# Mutating an antibody Fv against a molluscan protein-disulfide reductase

The target is a protein-disulfide reductase from a mollusc, or possibly one domain of it. The site is mostly helical, with prolines and glycines set among charged side chains and a few loop residues alongside.

Target sequence: MALEKLSGKVVKKGKDVDLSEFDVVGLYFSAHWCPPCRGFTPELAKFYETPGERAPGTKFEIVFISSDRDQGSFDEYYGEMPWAALKFDERDTKTELAGMFQVRGIPTLVILDGKTGETLDAQARNTVMEMIDAKDFNKDKWGK

Starting Fv: VH: EVQLVESGGGLIQPGGSLRLSCAASNFTFSLYYMSWVRQAPGKGLEWVSVITWDDKTYYADSVKGRFTISRDNSKNTLYLQMNSLRAEDTAVYYCARGFVGFLVYWGQGTLVTVSS VL: DIQMTQSPSSVSASVGDRVTITCRASQGIDDYLAWYQQKPGKAPKLLIYAANFLDSGVPSRFSGSGSGTDFTLTISSLQPEDFATYYCQQSYSRPKLTFGPGTKVDIK

A model of the two together, with the target as the first chain:
Amino acid sequence: MALEKLSGKVVKKGKDVDLSEFDVVGLYFSAHWCPPCRGFTPELAKFYETPGERAPGTKFEIVFISSDRDQGSFDEYYGEMPWAALKFDERDTKTELAGMFQVRGIPTLVILDGKTGETLDAQARNTVMEMIDAKDFNKDKWGK
Amino acid sequence: EVQLVESGGGLIQPGGSLRLSCAASNFTFSLYYMSWVRQAPGKGLEWVSVITWDDKTYYADSVKGRFTISRDNSKNTLYLQMNSLRAEDTAVYYCARGFVGFLVYWGQGTLVTVSS
Amino acid sequence: DIQMTQSPSSVSASVGDRVTITCRASQGIDDYLAWYQQKPGKAPKLLIYAANFLDSGVPSRFSGSGSGTDFTLTISSLQPEDFATYYCQQSYSRPKLTFGPGTKVDIK
Repeated sequence: MALEKLSGKVVKKGKDVDLSEFDVVGLYFSAHWCPPCRGFTPELAKFYETPGERAPGTKFEIVFISSDRDQGSFDEYYGEMPWAALKFDERDTKTELAGMFQVRGIPTLVILDGKTGETLDAQARNTVMEMIDAKDFNKDKWGK
Repeated sequence: EVQLVESGGGLIQPGGSLRLSCAASNFTFSLYYMSWVRQAPGKGLEWVSVITWDDKTYYADSVKGRFTISRDNSKNTLYLQMNSLRAEDTAVYYCARGFVGFLVYWGQGTLVTVSS
Repeated sequence: DIQMTQSPSSVSASVGDRVTITCRASQGIDDYLAWYQQKPGKAPKLLIYAANFLDSGVPSRFSGSGSGTDFTLTISSLQPEDFATYYCQQSYSRPKLTFGPGTKVDIK
């Protein structure tokens, strides 16, 4: 299960993260060398920072899964992100997750149920862009 | 929405010191790079300094050794300590939050005037 | 250090005109370029990042192009609210940044 493979390997700005605390977890496959990723990441950050329309009861987190080529490139790109990340040295975990979700290109955002690991949205980049275009930032959509 | 409010500007003599503050609200302050950008009256924008989320600091050559950027995450406040002020430091000083390569949110600015 | 220049330094134009502003870097900066708009007495506002991506909420009449050393900001049909000074900014040397000198757009 994807969430078990991440256990003990996720940090948020230097602090360990327990993903079991969250109702919804996003896996964000991305890299700084990728121009579409650099276009999407700022929009995803605006979405991430915007509260849902329903009363807050859904704990939501994003985990950056990097395809950057080295630690330095990872550190630079991750500095642009307000969410958690898979530790860069976990290259085998990155490869397993990309295979598990059949990630063929980047950027890719996959939304999981944080308790069961069930895939809620396998093409959530499109969903995020639709929500931004409609000015409807309801993250609770995935919490049902 | 993200809000940034600068304060601490004023009139000071050459060689003097001032400390600018930037009060941040409506975002998790500790997660972001924070920058100072200045603009001399009638002139263009000049990047001054940045502090990373992990407190690494970088400065423009024109202020290096005289200015110190810092932050207090418990108070959601960014600082710029300006020492050995010169006439050419006269400017409106903006604090800004953004991504490493570009600045999305800006304060209204605070005026520093260095004059005898 | 990377130096940024802008051309023209100012332009007078009429509502509805197409306005083109250029920015040149002293060395290659790939696509690490942003454009800002600043109105008198106001803080700058981000328009374009990574050379050609429009910040959300920016009108589609604004566009950016270029890579390497030469970059262009285009306003396809100038509106009254577009009178401002426009700055380019490189981030190739990030976290150190450099702004261009600005281009003032005045109504004729």

HC and LC mark the antibody's heavy and light chains, and numbering runs sequentially along each chain. All structures and binding changes here are computed predictions, and none has been measured. Each variant is made from the best design so far, the incumbent, and compared with it.

## 1. HC Y33K and LC Y32L

HC Y33K with LC Y32L — predicted call: far better. HC Tyr33 rests against target Gly79, whereas lysine lies along target Glu80 and forms a salt bridge with it. LC position 32 moves from target His32 to Arg38, whose aliphatic stem suits a leucine. Either change could supply the gain, and both are carried forward.

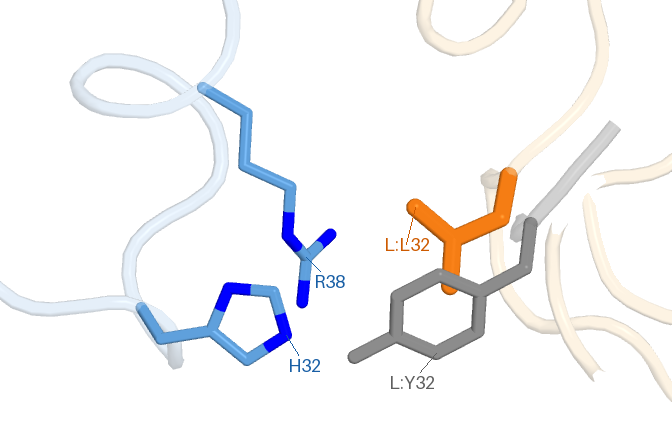
LC Y32L beside target His32 and Arg38, with the old side chain gray, the new one orange and target residues blue. These views use one predicted model apiece and draw its polar contacts as dashes; the text counts only contacts that most of the models share.

## 2. HC Y32F and LC L32E

Following HC Y32F and LC L32E, the Fv is predicted to bind much more weakly. Phenylalanine keeps the contact with target Pro82 but has no hydroxyl to hydrogen-bond to Glu49. LC Glu32, despite its complementary charge, leaves target Arg38 and only grazes His32. Both losses plausibly matter, and the incumbent stays.

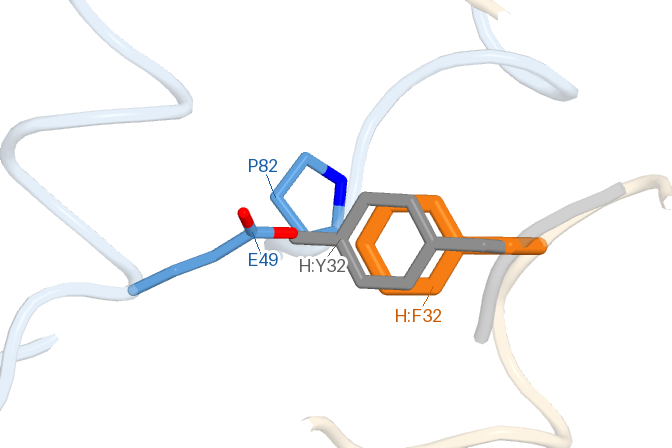
HC Y32F with target Glu49 and Pro82.

## 3. HC Y32K and HC R97K

Here HC Y32K and HC R97K are examined. Predicted binding is greatly diminished. In the incumbent, both residues hold target Glu49, the tyrosine by a hydrogen bond and the arginine by a salt bridge. The variant has no reliable pose, so it is only an inference that positive charge alone cannot replace that geometry.

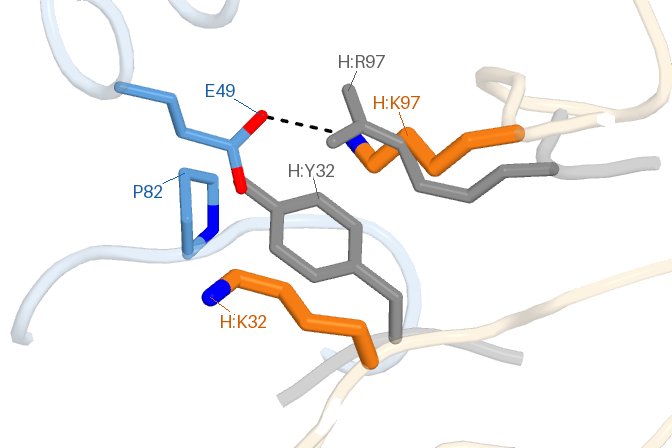
HC Y32K and HC R97K with target Glu49 and Pro82.

## 4. HC F99I

HC F99I — predicted call: worse. The phenylalanine spans target Thr41, Pro42, Tyr77 and Glu80, while the smaller isoleucine touches Pro42 and Ala45. With its present neighbours, the loop apparently misses the ring's reach toward Tyr77 and Glu80. The incumbent stands.

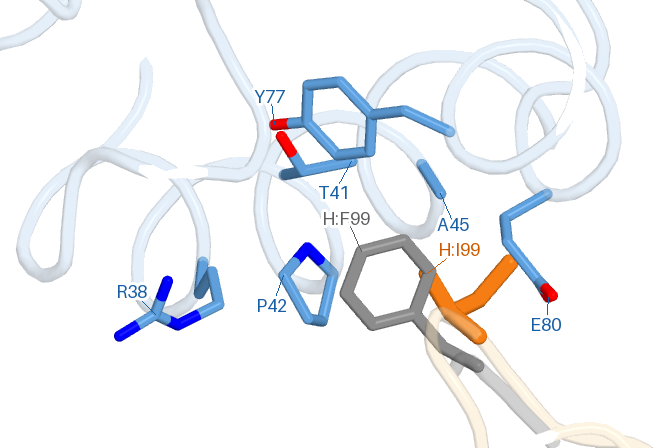
HC F99I among target Arg38, Thr41, Pro42, Ala45, Tyr77 and Glu80.

## 5. HC K33H, HC V100L and LC Y49M

Following HC K33H, HC V100L and LC Y49M, the Fv is expected to bind more strongly. HC Leu100 keeps valine's contacts with target His32 and Glu80, including the hydrogen bond from its own backbone, and extends to Arg38. HC His33 gives up the Glu80 salt bridge and sits against target Gly79. LC Met49 retains target Pro42 but loses the hydrogen bond to the Gly39 backbone.

Leucine's extra reach may outweigh those polar losses, though no mutation is isolated. All three enter the incumbent.

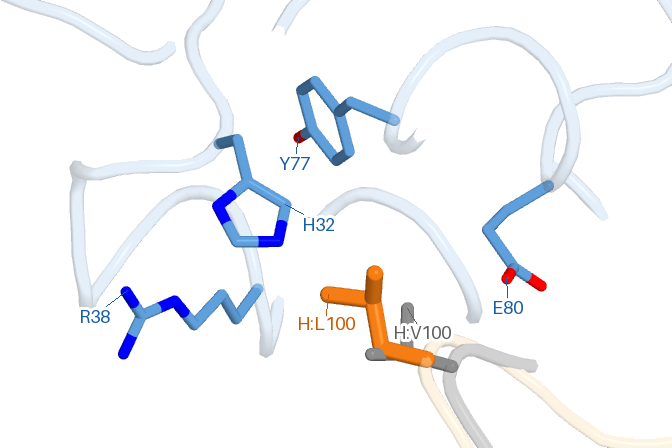
HC V100L with target His32, Arg38, Tyr77 and Glu80.

## 6. HC F99P, LC M49Y and LC F53Y

Here HC F99P, LC M49Y and LC F53Y are examined. Modelled binding falls sharply, and the Fv cannot be placed with confidence. In the incumbent, HC Phe99 covers a broad patch around target Pro42, which LC Met49 also touches, while LC Phe53 covers Gly39. Proline could both remove packing and distort CDR-H3, but its share of the loss is unknown.

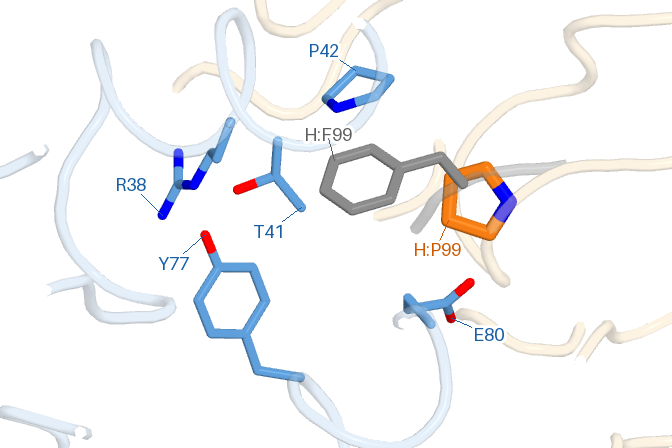
HC F99P laid onto the earlier design's pose, with target Arg38, Thr41, Pro42, Tyr77 and Glu80.

## 7. HC G98R

HC G98R — computed call: worse. Like the glycine, the arginine only brushes target Glu80. Meanwhile HC Arg97 loses its salt bridge to target Glu49, HC Phe99 leaves Tyr77, and HC Leu31 loses its backbone hydrogen bond to Lys13. New hydrogen bonds from HC Thr28 and HC His33 apparently do not compensate. The added bulk probably displaces its neighbours, and glycine stays.

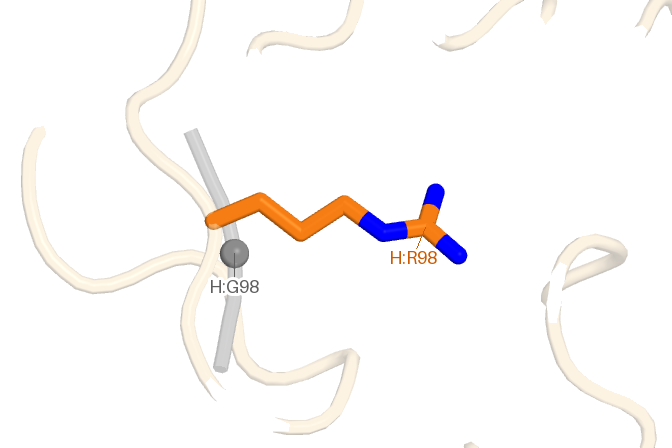
HC G98R, with no target residue near enough to draw.

## 8. HC W53Q and LC L32Q

Following HC W53Q and LC L32Q, predicted binding is far weaker. The tryptophan lies against target Lys13 and Gly79, and glutamine trades that broad surface for a hydrogen bond to the Gly79 backbone. LC position 32 makes only marginal contact before and after. Among other shifts, the salt bridge from HC Arg97 to target Glu49 disappears again, so some of the cost may be indirect. Neither mutation is kept.

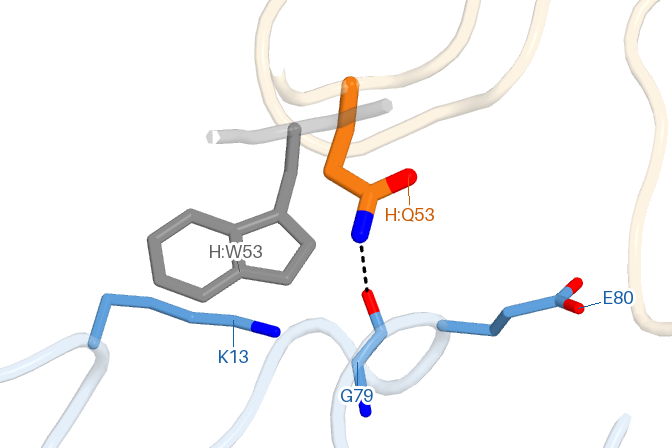
HC W53Q with target Lys13, Gly79 and Glu80.

## 9. HC L31Y, HC H33N and LC R94G

Here HC L31Y, HC H33N and LC R94G are examined. Expected binding is greatly reduced. In the incumbent, HC Leu31 meets target Lys13 and Pro82, HC His33 meets Gly79, and LC Arg94 hydrogen-bonds to target His32 and pairs with Glu76. Glycine cannot replace the arginine's side-chain interactions, but without a dependable pose the cause remains open.

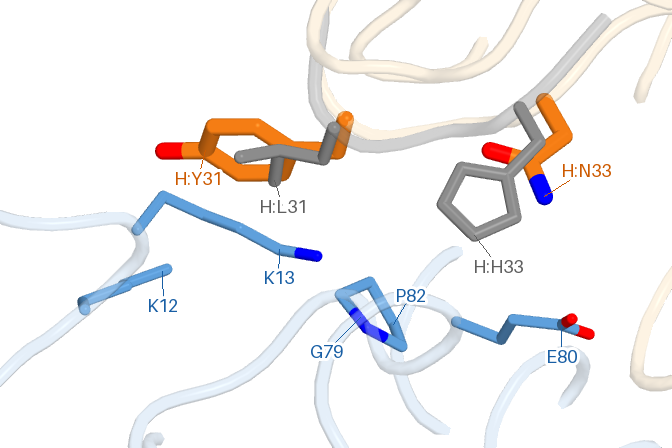
HC L31Y and HC H33N with target Lys12, Lys13, Gly79, Glu80 and Pro82.

## 10. HC Y32K, LC M49F and LC R94S

HC Y32K with LC M49F and LC R94S — predicted call: far worse. This removes the tyrosine that bonds to target Glu49 and the arginine that pairs with Glu76, and replaces the flexible methionine on Pro42 with a rigid ring. No trustworthy pose emerges, so the lost polar contacts are only a likely explanation.

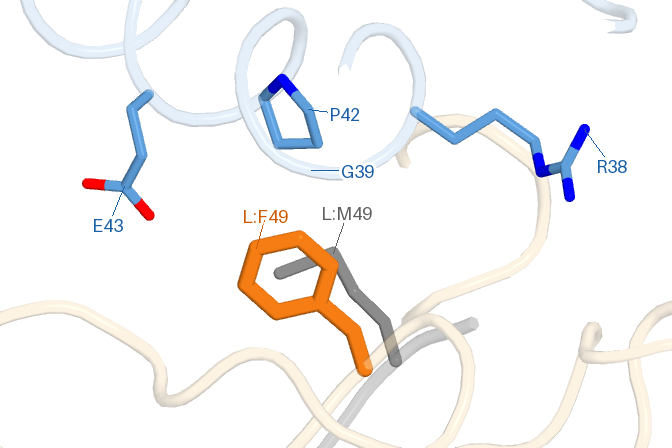
LC M49F with target Arg38, Gly39, Pro42 and Glu43.

## 11. HC F27M

Following HC F27M, the Fv is predicted to bind about as strongly as before. Both side chains scarcely reach target Glu49, so this hydrophobic swap seems to have little to change at the interface. The incumbent keeps phenylalanine.

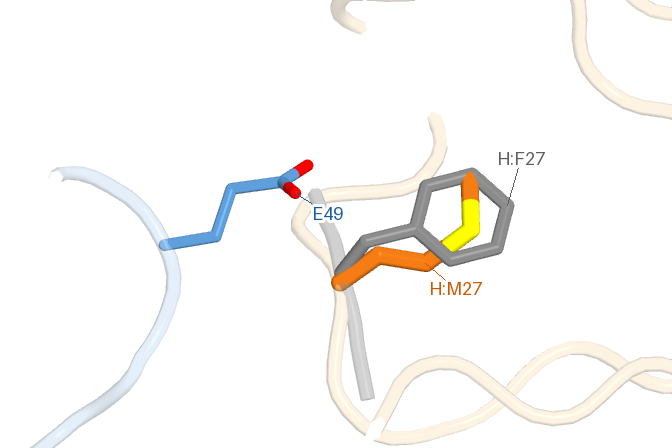
HC F27M near target Glu49.

## 12. HC R97N, HC L100H and LC A50E

Here HC R97N, HC L100H and LC A50E are examined. Computed binding drops steeply, leaving the pose uncertain. Neutral asparagine cannot keep the salt bridge to target Glu49, and histidine puts a polar ring where leucine fits against target His32, Arg38 and Glu80. LC Ala50 has no consistent contact to lose, but glutamate adds bulk and charge. Any of these could contribute, and none is kept.

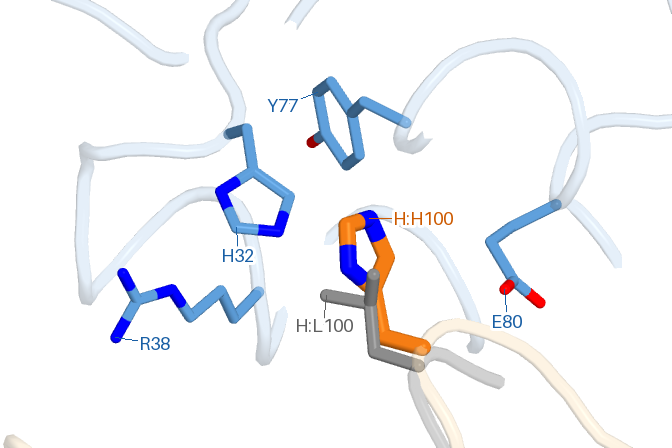
HC L100H laid onto the earlier design's pose, with target His32, Arg38, Tyr77 and Glu80.

## 13. HC L31F and HC W53D

HC L31F with HC W53D — modelled call: far worse. The new contacts look attractive: HC Phe31 touches target Lys12, Lys13 and Pro82, HC Asp53 forms a salt bridge with Lys13, and HC His33 gains a hydrogen bond to Glu80. Gone are leucine's backbone hydrogen bond to Lys13 and tryptophan's packing on Lys13 and Gly79. Charged groups pay to shed water, so the salt bridge may be poor compensation for the indole.

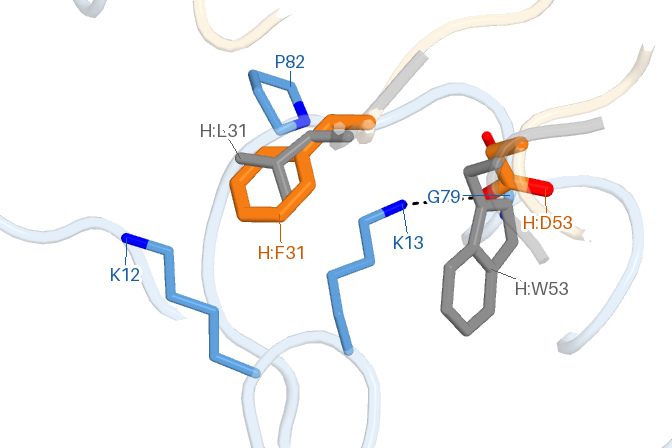
HC L31F and HC W53D with target Lys12, Lys13, Gly79 and Pro82.

## 14. HC F99I

Following HC F99I on the current incumbent, the Fv is predicted to bind more strongly. Isoleucine keeps target Thr41 and Pro42, adds Ala45, and gives up Arg38, Tyr77 and Glu80. HC His33 leaves target Gly79, but the light chain gains packing: LC Asp31 on target Arg38, LC Met49 on Glu43 and LC Phe53 on Phe40.

The same mutation loses in variant 4, before HC His33, HC Leu100 and LC Met49 are present. Perhaps the leucine now covers enough of the vacated surface for a smaller neighbour to let the light chain settle closer. The mutation is carried forward.

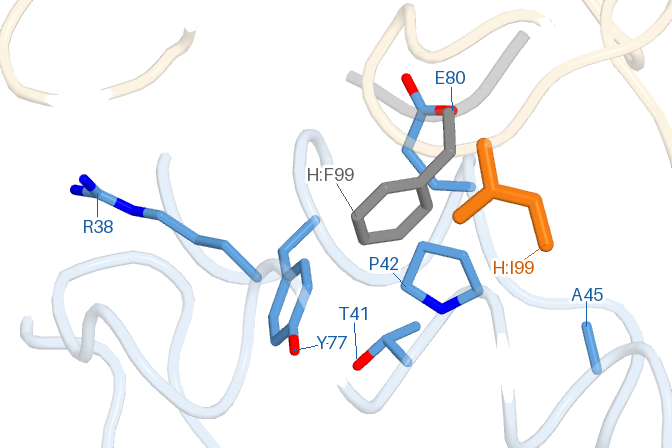
HC F99I with target Arg38, Thr41, Pro42, Ala45, Tyr77 and Glu80.

## 15. HC G101S and LC F53Y

Here HC G101S and LC F53Y are examined. Predicted binding is greatly diminished, with no credible pose. In the incumbent, HC Gly101 hardly meets target Glu80, while LC Phe53 lies against Gly39, Phe40 and Glu43. A hydroxyl may fit that patch poorly, or CDR-H3 may need glycine's flexibility. The contacts cannot settle which, and the incumbent stays.

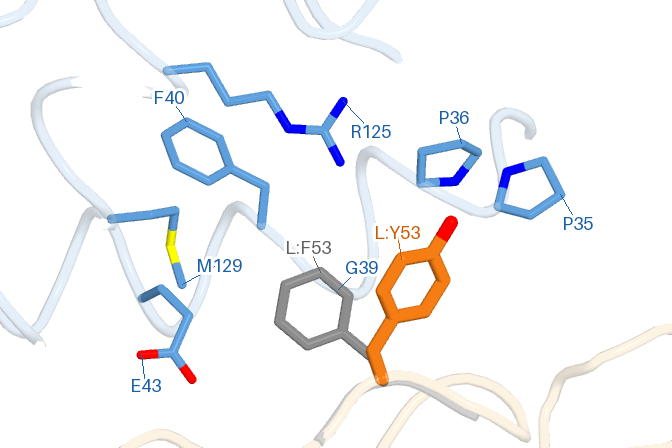
LC F53Y with target Pro35, Pro36, Gly39, Phe40, Glu43, Arg125 and Met129.

## What this target wants from a binder

The best design is variant 14, predicted to bind far better than the start through a confidently modelled interface. It carries HC Y33H, F99I and V100L, plus LC Y32L and Y49M.

Final Fv: VH: EVQLVESGGGLIQPGGSLRLSCAASNFTFSLYHMSWVRQAPGKGLEWVSVITWDDKTYYADSVKGRFTISRDNSKNTLYLQMNSLRAEDTAVYYCARGILGFLVYWGQGTLVTVSS VL: DIQMTQSPSSVSASVGDRVTITCRASQGIDDLLAWYQQKPGKAPKLLIMAANFLDSGVPSRFSGSGSGTDFTLTISSLQPEDFATYYCQQSYSRPKLTFGPGTKVDIK

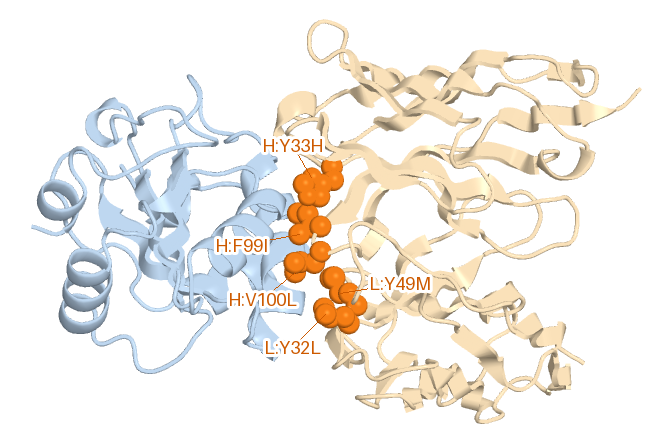
The final complex, with the target pale blue, the binder pale orange and side chains that differ from the start as orange spheres.

The predictions favor a set of nonpolar side chains that work together: HC Ile99 on target Thr41, Pro42 and Ala45, HC Leu100 on Arg38, Tyr77 and Glu80, LC Leu32 on Arg38, and LC Met49 on Pro42 and Glu43. Isoleucine beats phenylalanine at HC position 99 only with the mutations of variant 5 in place.

They also favor aromatic faces over the target's glycines, with HC Trp53 at Gly79 and LC Phe53 at Gly39, and polar partners for its charges. HC Tyr32 and HC Arg97 hold target Glu49, and LC Arg94 ends up on target His32 and Glu80. LC Asp31 and LC Asp55 pair with target Arg38 and Lys46 respectively, though neither is varied.

The predictions disfavor disturbing the Glu49 contacts, putting arginine at HC position 98, trading HC Trp53 for a smaller polar residue, shortening LC Arg94 and adding a hydroxyl to LC Phe53. Apart from HC G98R, these warnings rest on combined mutations, so each is an inference about the individual position.